Biochemist: The target is the DUF2922 domain-containing protein from Marinilactibacillus: MSTTLELRFKTGEGKSKTLGISQPVMGLDSEVVEAAMQKVVDQNMFEKEGVNLFESIKGARYVTRTVDELFETE

The starting nanobody, numbered sequentially along its chain, is: QVQLVESGGGSVQAGGSLRLSCAASGSTEYIFLVGWFRQAPGKEREGVAALVVNDGETYYANSVKGRFTVSLDNAKNTVYLQMNSLKPEDTALYYCAAIGLRAIGTSGHGGFDYWGQGTQVTVSA

Predicted complex (target, then binder):
């Protein structure tokens, strides 16, 4: 039904930060995606309350959601 | 191939406002993040604001937080930077830049893939 490309990062606190891209270009090479994510990491301008939001790359994945409706009243 | 064209720069007194525009053309479906950068004479270029194209999430440098707002008009493929409460230290050449999810061979070492020509913002005391 719908696909999101999730770009997953670790913050400077070791927590997760994910950027979601709806209706992504499908079939992207992992090297291309990783290079784009590394550009975000290299900017070092994304800080909130002293924490770098994009400290390192965690991973990337396509997430597809399918809904099979059993019932809806409207 | 993506082209970025900035506009809206100019001169304004401190406390004033300006809105910069960054119009994108070409293969824009591959763009996932747009950023605004600035460089004052004799200083290093610094990031000012950024917007994740698809989910609209925005990020700001501490020096502009609360004063600058970045937004996107998808219909026009245009990103805006609204600059309010301008200060003399905001004087700089402002650049629009973008990161895309395009083919291998794009620079991965801190450089955005696409850059505009820059638009000058001058804030007088």
């Amino acid at each position: 039904m719908s696909t999101t490309l999730e770009l997953r990062f670790k913050t400077g606190e070791g927590k997760s930060k994910t950027l979601g891209i709806s209706q992504p270009v499908m079939g992207l090479d992992s090297e291309v995606v990783e290079a784009a994510m590394q550009k975000v990491v290299d900017q070092n301008m994304f800080e909130k309350e002293g924490v770098n939001l994009f400290e390192s790359i965690k991973g990337a994945r396509y997430v597809t959601r399918t809904v099979d409706e059993l019932f809806e009243t409207e | 191939q993506v082209q970025l064209v900035e506009s809206g720069g100019g001169s304004v007194q401190a406390g004033g406002s300006l809105r910069l525009s960054c119009a994108a053309s070409g293969s824009t479906e591959y763009i996932f993040l747009v950023g605004w950068f600035r460089q004052a004479p004799g200083k290093e270029r610094e990031g000012v604001a950024a917007l994740v194209v698809n989910d609209g999430e925005t990020y700001y440098a501490n020096s502009v937080k609360g004063r600058f707002t970045v937004s996107l008009d998808n219909a026009k493929n245009t990103v805006y930077l609204q600059m309010n409460s301008l200060k003399p230290e905001d004087t700089a050449l402002y650049y629009c830049a973008a990161i895309g999810l395009r083919a291998i061979g794009t620079s991965g070492h801190g450089g955005f893939d696409y850059w505009g020509q820059g638009t000058q913002v001058t804030v007088s005391a």

Structural biologist: All structures and binding outcomes here are computed predictions, not measurements.

Biochemist: Will Ser107Leu+Asp113Trp let the binder engage the target more strongly?

Structural biologist: No, less strongly, by prediction. In CDR3, Ser107 has no stable contact, but Asp113 forms a salt bridge with target Lys39, which tryptophan cannot supply. That loss may matter, though the variant has no reliable placement to inspect. The starting design remains the template.

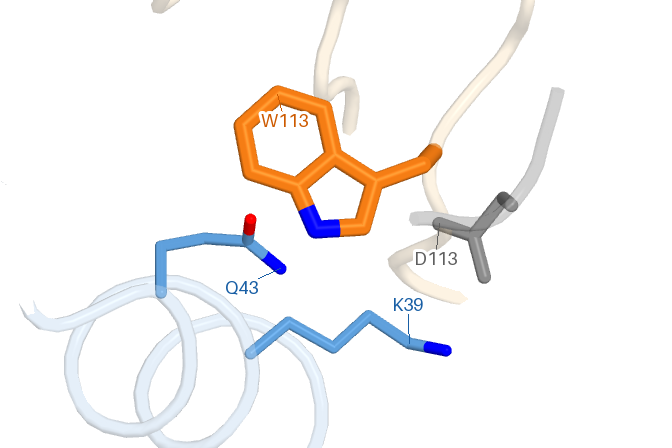
Asp113Trp near target Lys39 and Gln43, with the old side chain gray, the new one orange and target residues blue. Here and below, any dashes link polar atoms that lie close in one sampled model; the discussion ignores those that don't recur across predictions.

Biochemist: Would the Asn54His variant bind more weakly than the template, or more strongly?

Structural biologist: More strongly, the prediction says. Asn54, in CDR2, lies against target Ile21 and Ser22 and hydrogen-bonds to the serine, including its backbone. Histidine keeps only the Ile21 contact. Those bonds seem dispensable, and a ring may cover the isoleucine better. This becomes the template.

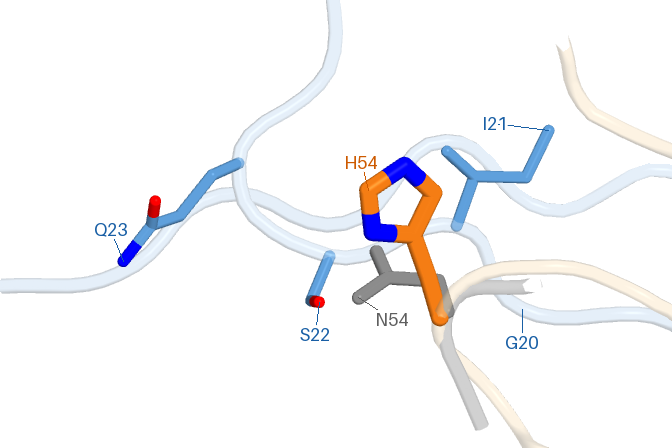
Asn54His beside target Ile21 and Ser22.

Biochemist: Before I order Ile99Arg+Phe112Tyr, does it hurt binding?

Structural biologist: Yes, predicted binding suffers badly. In CDR3, Ile99 rests on target Ala36 and Lys39, and Phe112 on target Gln43. The variant finds no convincing position. Arginine beside that lysine could be repelled, but I cannot separate its effect from the tyrosine's.

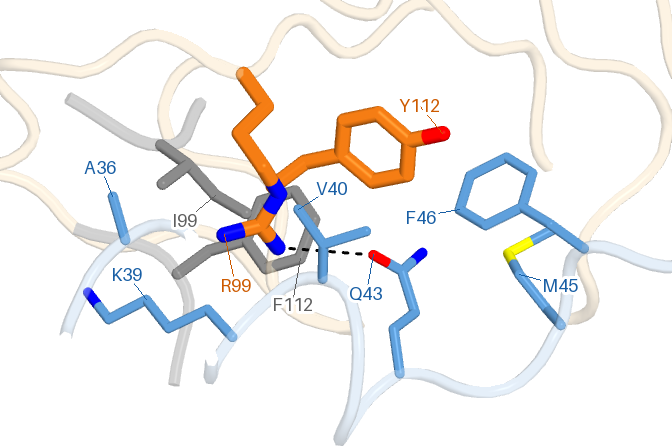
Ile99Arg+Phe112Tyr near target Ala36, Lys39 and Gln43.

Biochemist: Is Tyr59Arg+Ala103Ser expected to keep, gain or lose binding?

Structural biologist: It is expected to lose a great deal, and its docking is uncertain. Tyr59, in CDR2, spreads across target Phe46, Lys48, Leu53 and Phe54, whereas Ala103 in CDR3 only grazes target Val32. I suspect the arginine, which brings positive charge to a largely hydrophobic patch bordered by lysine.

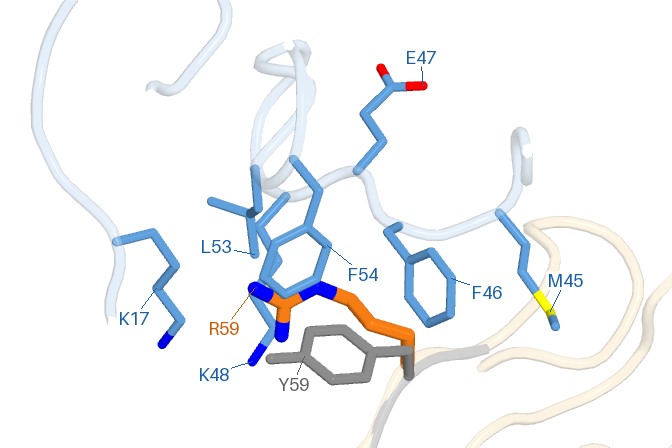
Tyr59Arg, overlaid on the template's pose, near target Phe46, Lys48, Leu53 and Phe54.

Biochemist: What does Ala50Val+Gly110His do to the strength of the complex?

Structural biologist: It weakens the modelled complex. In CDR2, Ala50 touches target Phe46, and valine reaches target Met45 too. Position 110 in CDR3 keeps its backbone hydrogen bond to target Gln43. These contacts don't explain the decline, although losing glycine's flexibility might.

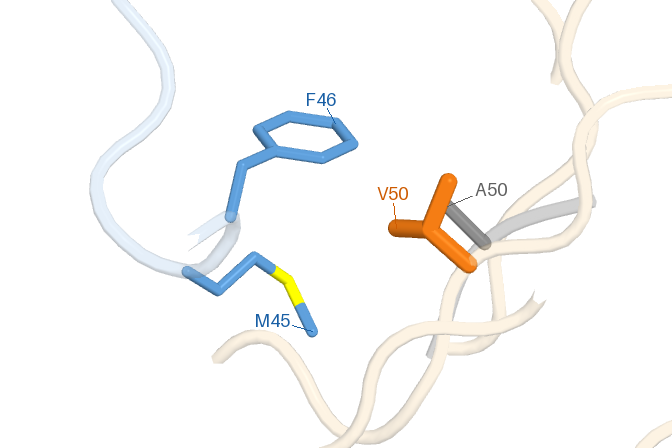
Ala50Val beside target Met45 and Phe46.

Biochemist: Will His54Tyr give the binder a firmer hold?

Structural biologist: No, a weaker one is predicted. Either ring sits against target Ile21, and binder Arg102 gains contact with target Leu28, so no lost contact accounts for it. The template keeps histidine.

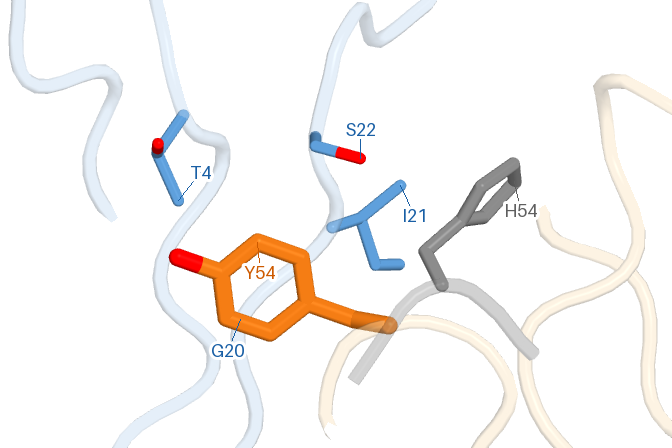
His54Tyr beside target Ile21 and Ser22.

Biochemist: Would Tyr30Val+Tyr59Arg bind more weakly or more strongly?

Structural biologist: Far more weakly, by prediction, with no trustworthy arrangement of the complex. The design removes both the CDR1 ring covering target Val25 and Leu28 and the CDR2 ring on the target's Phe46 patch. Arg59 is common to this design and an earlier large loss, which adds suspicion without isolating it.

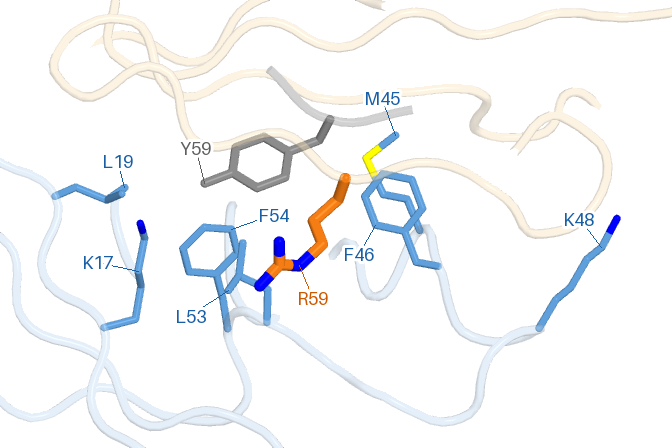
Tyr59Arg near target Phe46, Lys48, Leu53 and Phe54.

Biochemist: Does Tyr59Trp+Leu101Ile hurt binding?

Structural biologist: Yes, computed binding suffers. Trp59 keeps target Phe46 and gains target Met45, including a hydrogen bond to its backbone, but gives up the target's Lys48, Leu53 and Phe54. In CDR3, Ile101 adds target Ile21 to leucine's contact with target Leu28, while binder Ile99 leaves target Ala36. Tryptophan may fit tyrosine's site poorly, but either replacement could be responsible.

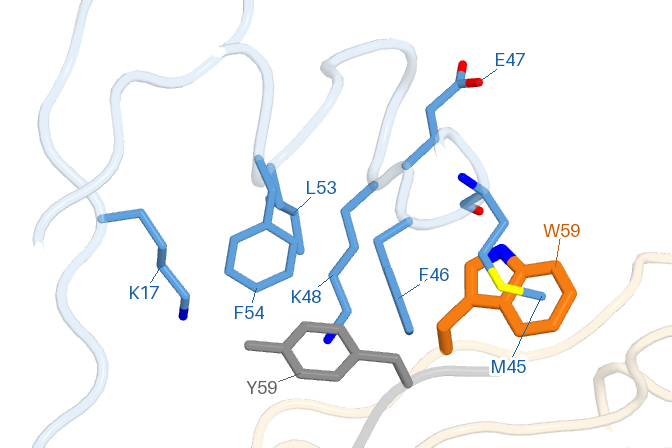
Tyr59Trp near target Met45, Phe46, Leu53 and Phe54.

Biochemist: Should Val52Phe+Ile99Leu keep, gain or lose binding?

Structural biologist: It is predicted to gain a great deal. Val52 in CDR2 reaches only target Leu19, while phenylalanine also meets target Phe46 and Phe54. Leu99 retains target Lys39 but releases Ala36. Elsewhere, binder Glu57 forms a salt bridge with target Lys48, and binder Leu101 reaches target Val33. Filling an aromatic patch is a plausible reason, though the replacements share the credit. Both enter the template.

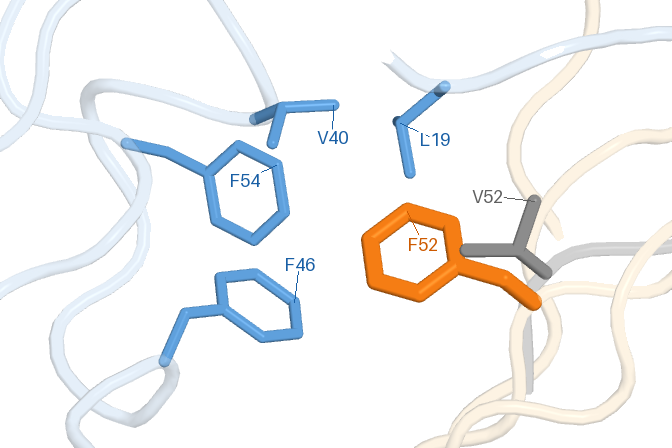
Val52Phe among target Leu19, Phe46 and Phe54.

Biochemist: How does Leu33Pro+Leu99Ile affect the complex?

Structural biologist: It greatly weakens predicted binding. Leu33 in CDR1 leans on target Phe46, but proline merely brushes target Val40. Ile99 touches target Ala36 and Val40 besides Lys39, yet the binder's new Glu57 salt bridge and its contact with target Val33 disappear. Proline might distort the backbone, although undoing Leu99 could also contribute.

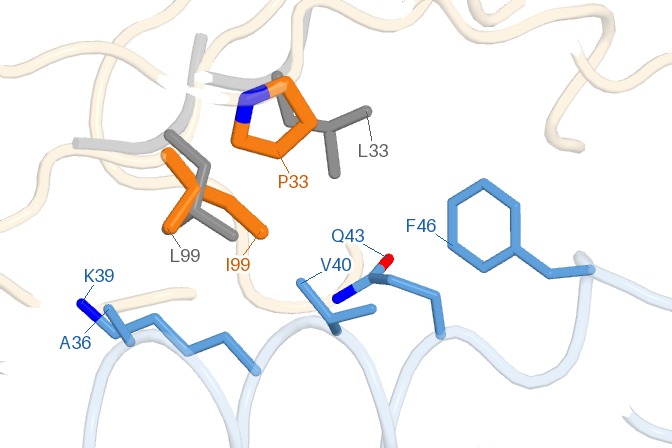
Leu33Pro+Leu99Ile near target Ala36, Lys39, Val40 and Phe46.

Biochemist: Will Tyr30Gly+Phe52Ala engage the target more strongly?

Structural biologist: No, about as strongly in the prediction. Gly30 abandons target Val25 and Leu28, while Ala52 loses target Phe46 and Phe54 and hardly reaches Leu19. Perhaps other residues compensate: binder Phe32 picks up target Leu19, and framework Phe37 meets target Met45 and Gln43. This cautions against crediting Phe52 alone for the earlier gain. The template stays.

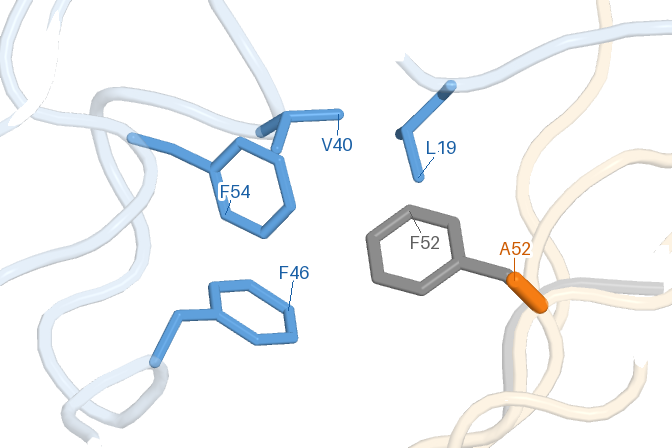
Phe52Ala near target Leu19, Phe46 and Phe54.

Biochemist: Would Phe32Gln+Arg102Glu be a weaker binder or a stronger one?

Structural biologist: Much weaker, as modelled, and it docks differently. Phe32 in CDR1 nestles against target Leu7, Ala36 and Val40, whereas glutamine only skims target Leu19, Gly20 and Ile21. In CDR3, Arg102's faint contact with target Val32 vanishes with glutamate. Losing a hydrophobic anchor seems the likelier cause, though the charge reversal may count.

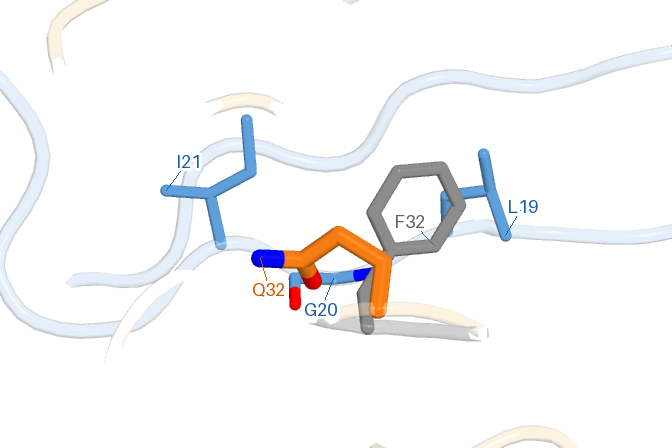
Phe32Gln near target Leu19, Gly20 and Ile21, with the old binder overlaid on the new pose.

Biochemist: Before Phe32Gly+Thr58Ile goes on the order sheet, does it harm binding?

Structural biologist: Yes, severely, by prediction, and the binder has no dependable placement. Glycine removes that same ring. Thr58 in CDR2 hydrogen-bonds to target Lys48 through its backbone, which isoleucine could in principle still do. Suspicion again falls on losing Phe32.

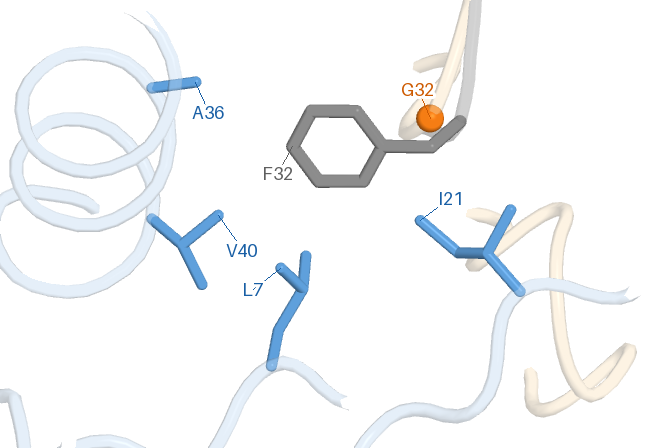
Phe32Gly, overlaid on the template's pose, near target Leu7, Ala36 and Val40.

Biochemist: Is Tyr30Val+Tyr59Asp likely to keep, gain or lose binding?

Structural biologist: A large loss is expected. Val30 has no lasting contact, and Asp59 retains only Phe46 from tyrosine's patch on the target. Binder Phe52 also leaves target Phe46, and the binder's Glu57 salt bridge breaks. Since an earlier design tolerates losing Tyr30, I infer that position 59 matters more, and that neither charge substitutes for its ring.

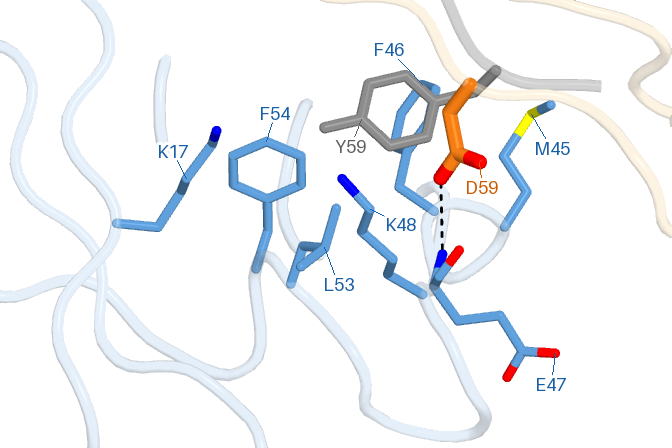
Tyr59Asp near target Phe46, Lys48, Leu53 and Phe54.

Biochemist: What does Ala50Phe+His54Tyr do to the complex?

Structural biologist: It strengthens it, as computed. Phe50 meets target Met45 and Phe46, as alanine does in this template, and Tyr54 stays on target Ile21. Binder Asp55 gains a salt bridge with target Lys17, binder Tyr59 trades target Phe54 for Glu47, and binder Phe32 leaves target Leu7. His54Tyr alone is unfavorable in an earlier template, so fuller hydrophobic coverage by Phe50 may be the reason, but the background differs too. Both are carried forward.

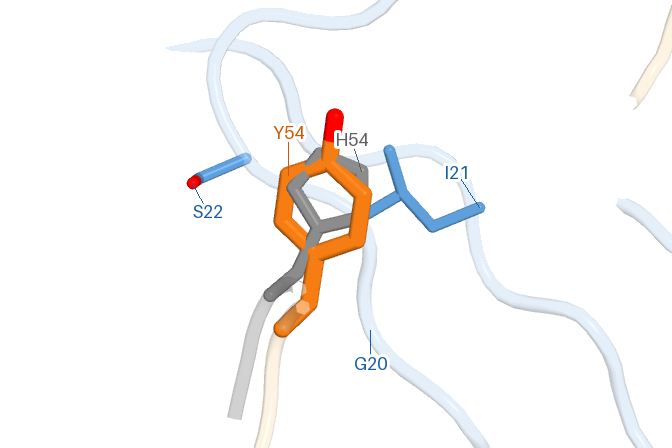
His54Tyr beside target Gly20, Ile21 and Ser22.

Biochemist: Will Val53Thr+Ala103Arg strengthen the binder's hold?

Structural biologist: No, it is predicted to loosen. Position 53 in CDR2 has no consistent target contact either way, and Arg103 touches target Val32 as alanine does. Binder Tyr59 even regains target Phe54, so the contacts leave the loss unexplained.

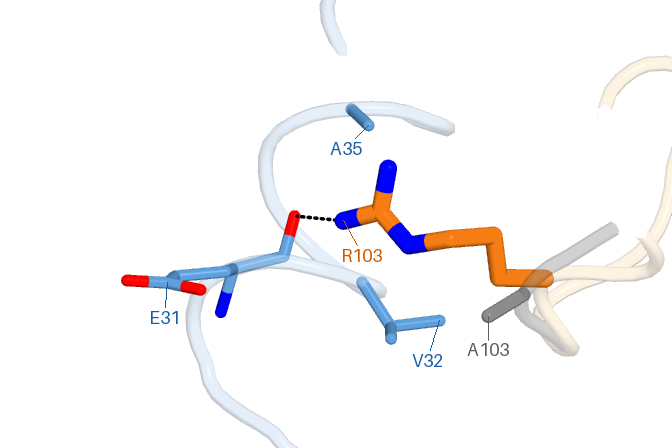
Ala103Arg near target Glu31, Val32 and Ala35.

Biochemist: Would Leu101Ile bind more weakly than the template, or more strongly?

Structural biologist: More weakly, the prediction says. Isoleucine keeps leucine's contacts with target Leu28 and Val33 and adds target Leu7 and Ile21. However, binder Tyr30 loses target Leu28, binder Phe52 loses target Val40, and binder Tyr59 loses target Glu47, while some other contacts form. Branching nearer the backbone may shift the fit, so touching more residues need not help.

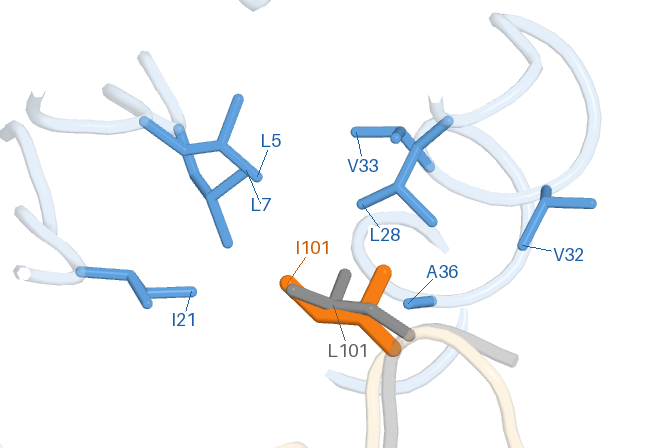
Leu101Ile among target Leu7, Ile21, Leu28 and Val33.

Biochemist: Which design comes out best overall?

Structural biologist: The template carrying Ala50Phe+Val52Phe+Asn54Tyr+Ile99Leu relative to the start. It is predicted to bind far better than the starting nanobody, with a confidently modelled interface: QVQLVESGGGSVQAGGSLRLSCAASGSTEYIFLVGWFRQAPGKEREGVAFLFVYDGETYYANSVKGRFTVSLDNAKNTVYLQMNSLKPEDTALYYCAALGLRAIGTSGHGGFDYWGQGTQVTVSA

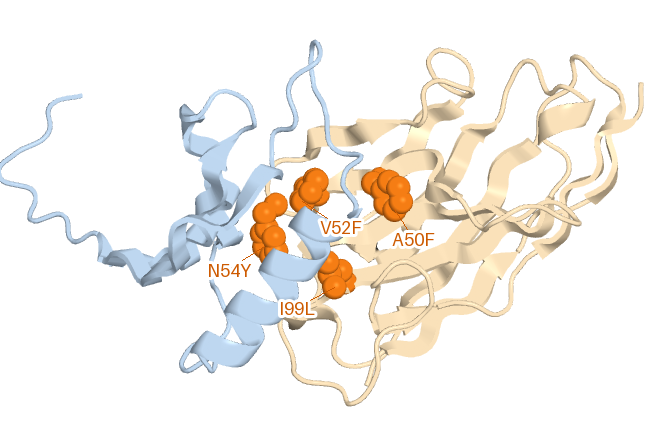
The final complex, with the target pale blue, the binder pale orange and side chains that differ from the start as orange spheres.

Biochemist: What does this target want from a binder?

Structural biologist: The predictions favor broad hydrophobic coverage. Binder Leu33, Phe50, Phe52 and Tyr59 surround target Phe46, binder Phe32 covers target Ala36 and Val40, and a ring at binder position 54 sits on target Ile21. The best case is for keeping Phe32 and Tyr59, although each is only replaced alongside another residue. Tyr30 and Phe52 appear more negotiable.

In CDR3, they favor leucine at 101 against target Leu28 and Val33, and the best design has Leu99 against target Lys39 and Phe112 against target Gln43. Its acidic Asp55 and Asp113 pair with target Lys17 and Lys39 respectively, while the backbones of binder Thr58 and Gly110 supply hydrogen bonds.

They disfavor isoleucine at binder position 101 and, with less certainty about individual blame, charge or tryptophan at 59, a small or polar residue at 32, proline at 33, arginine at 99 and loss of the aspartate at 113.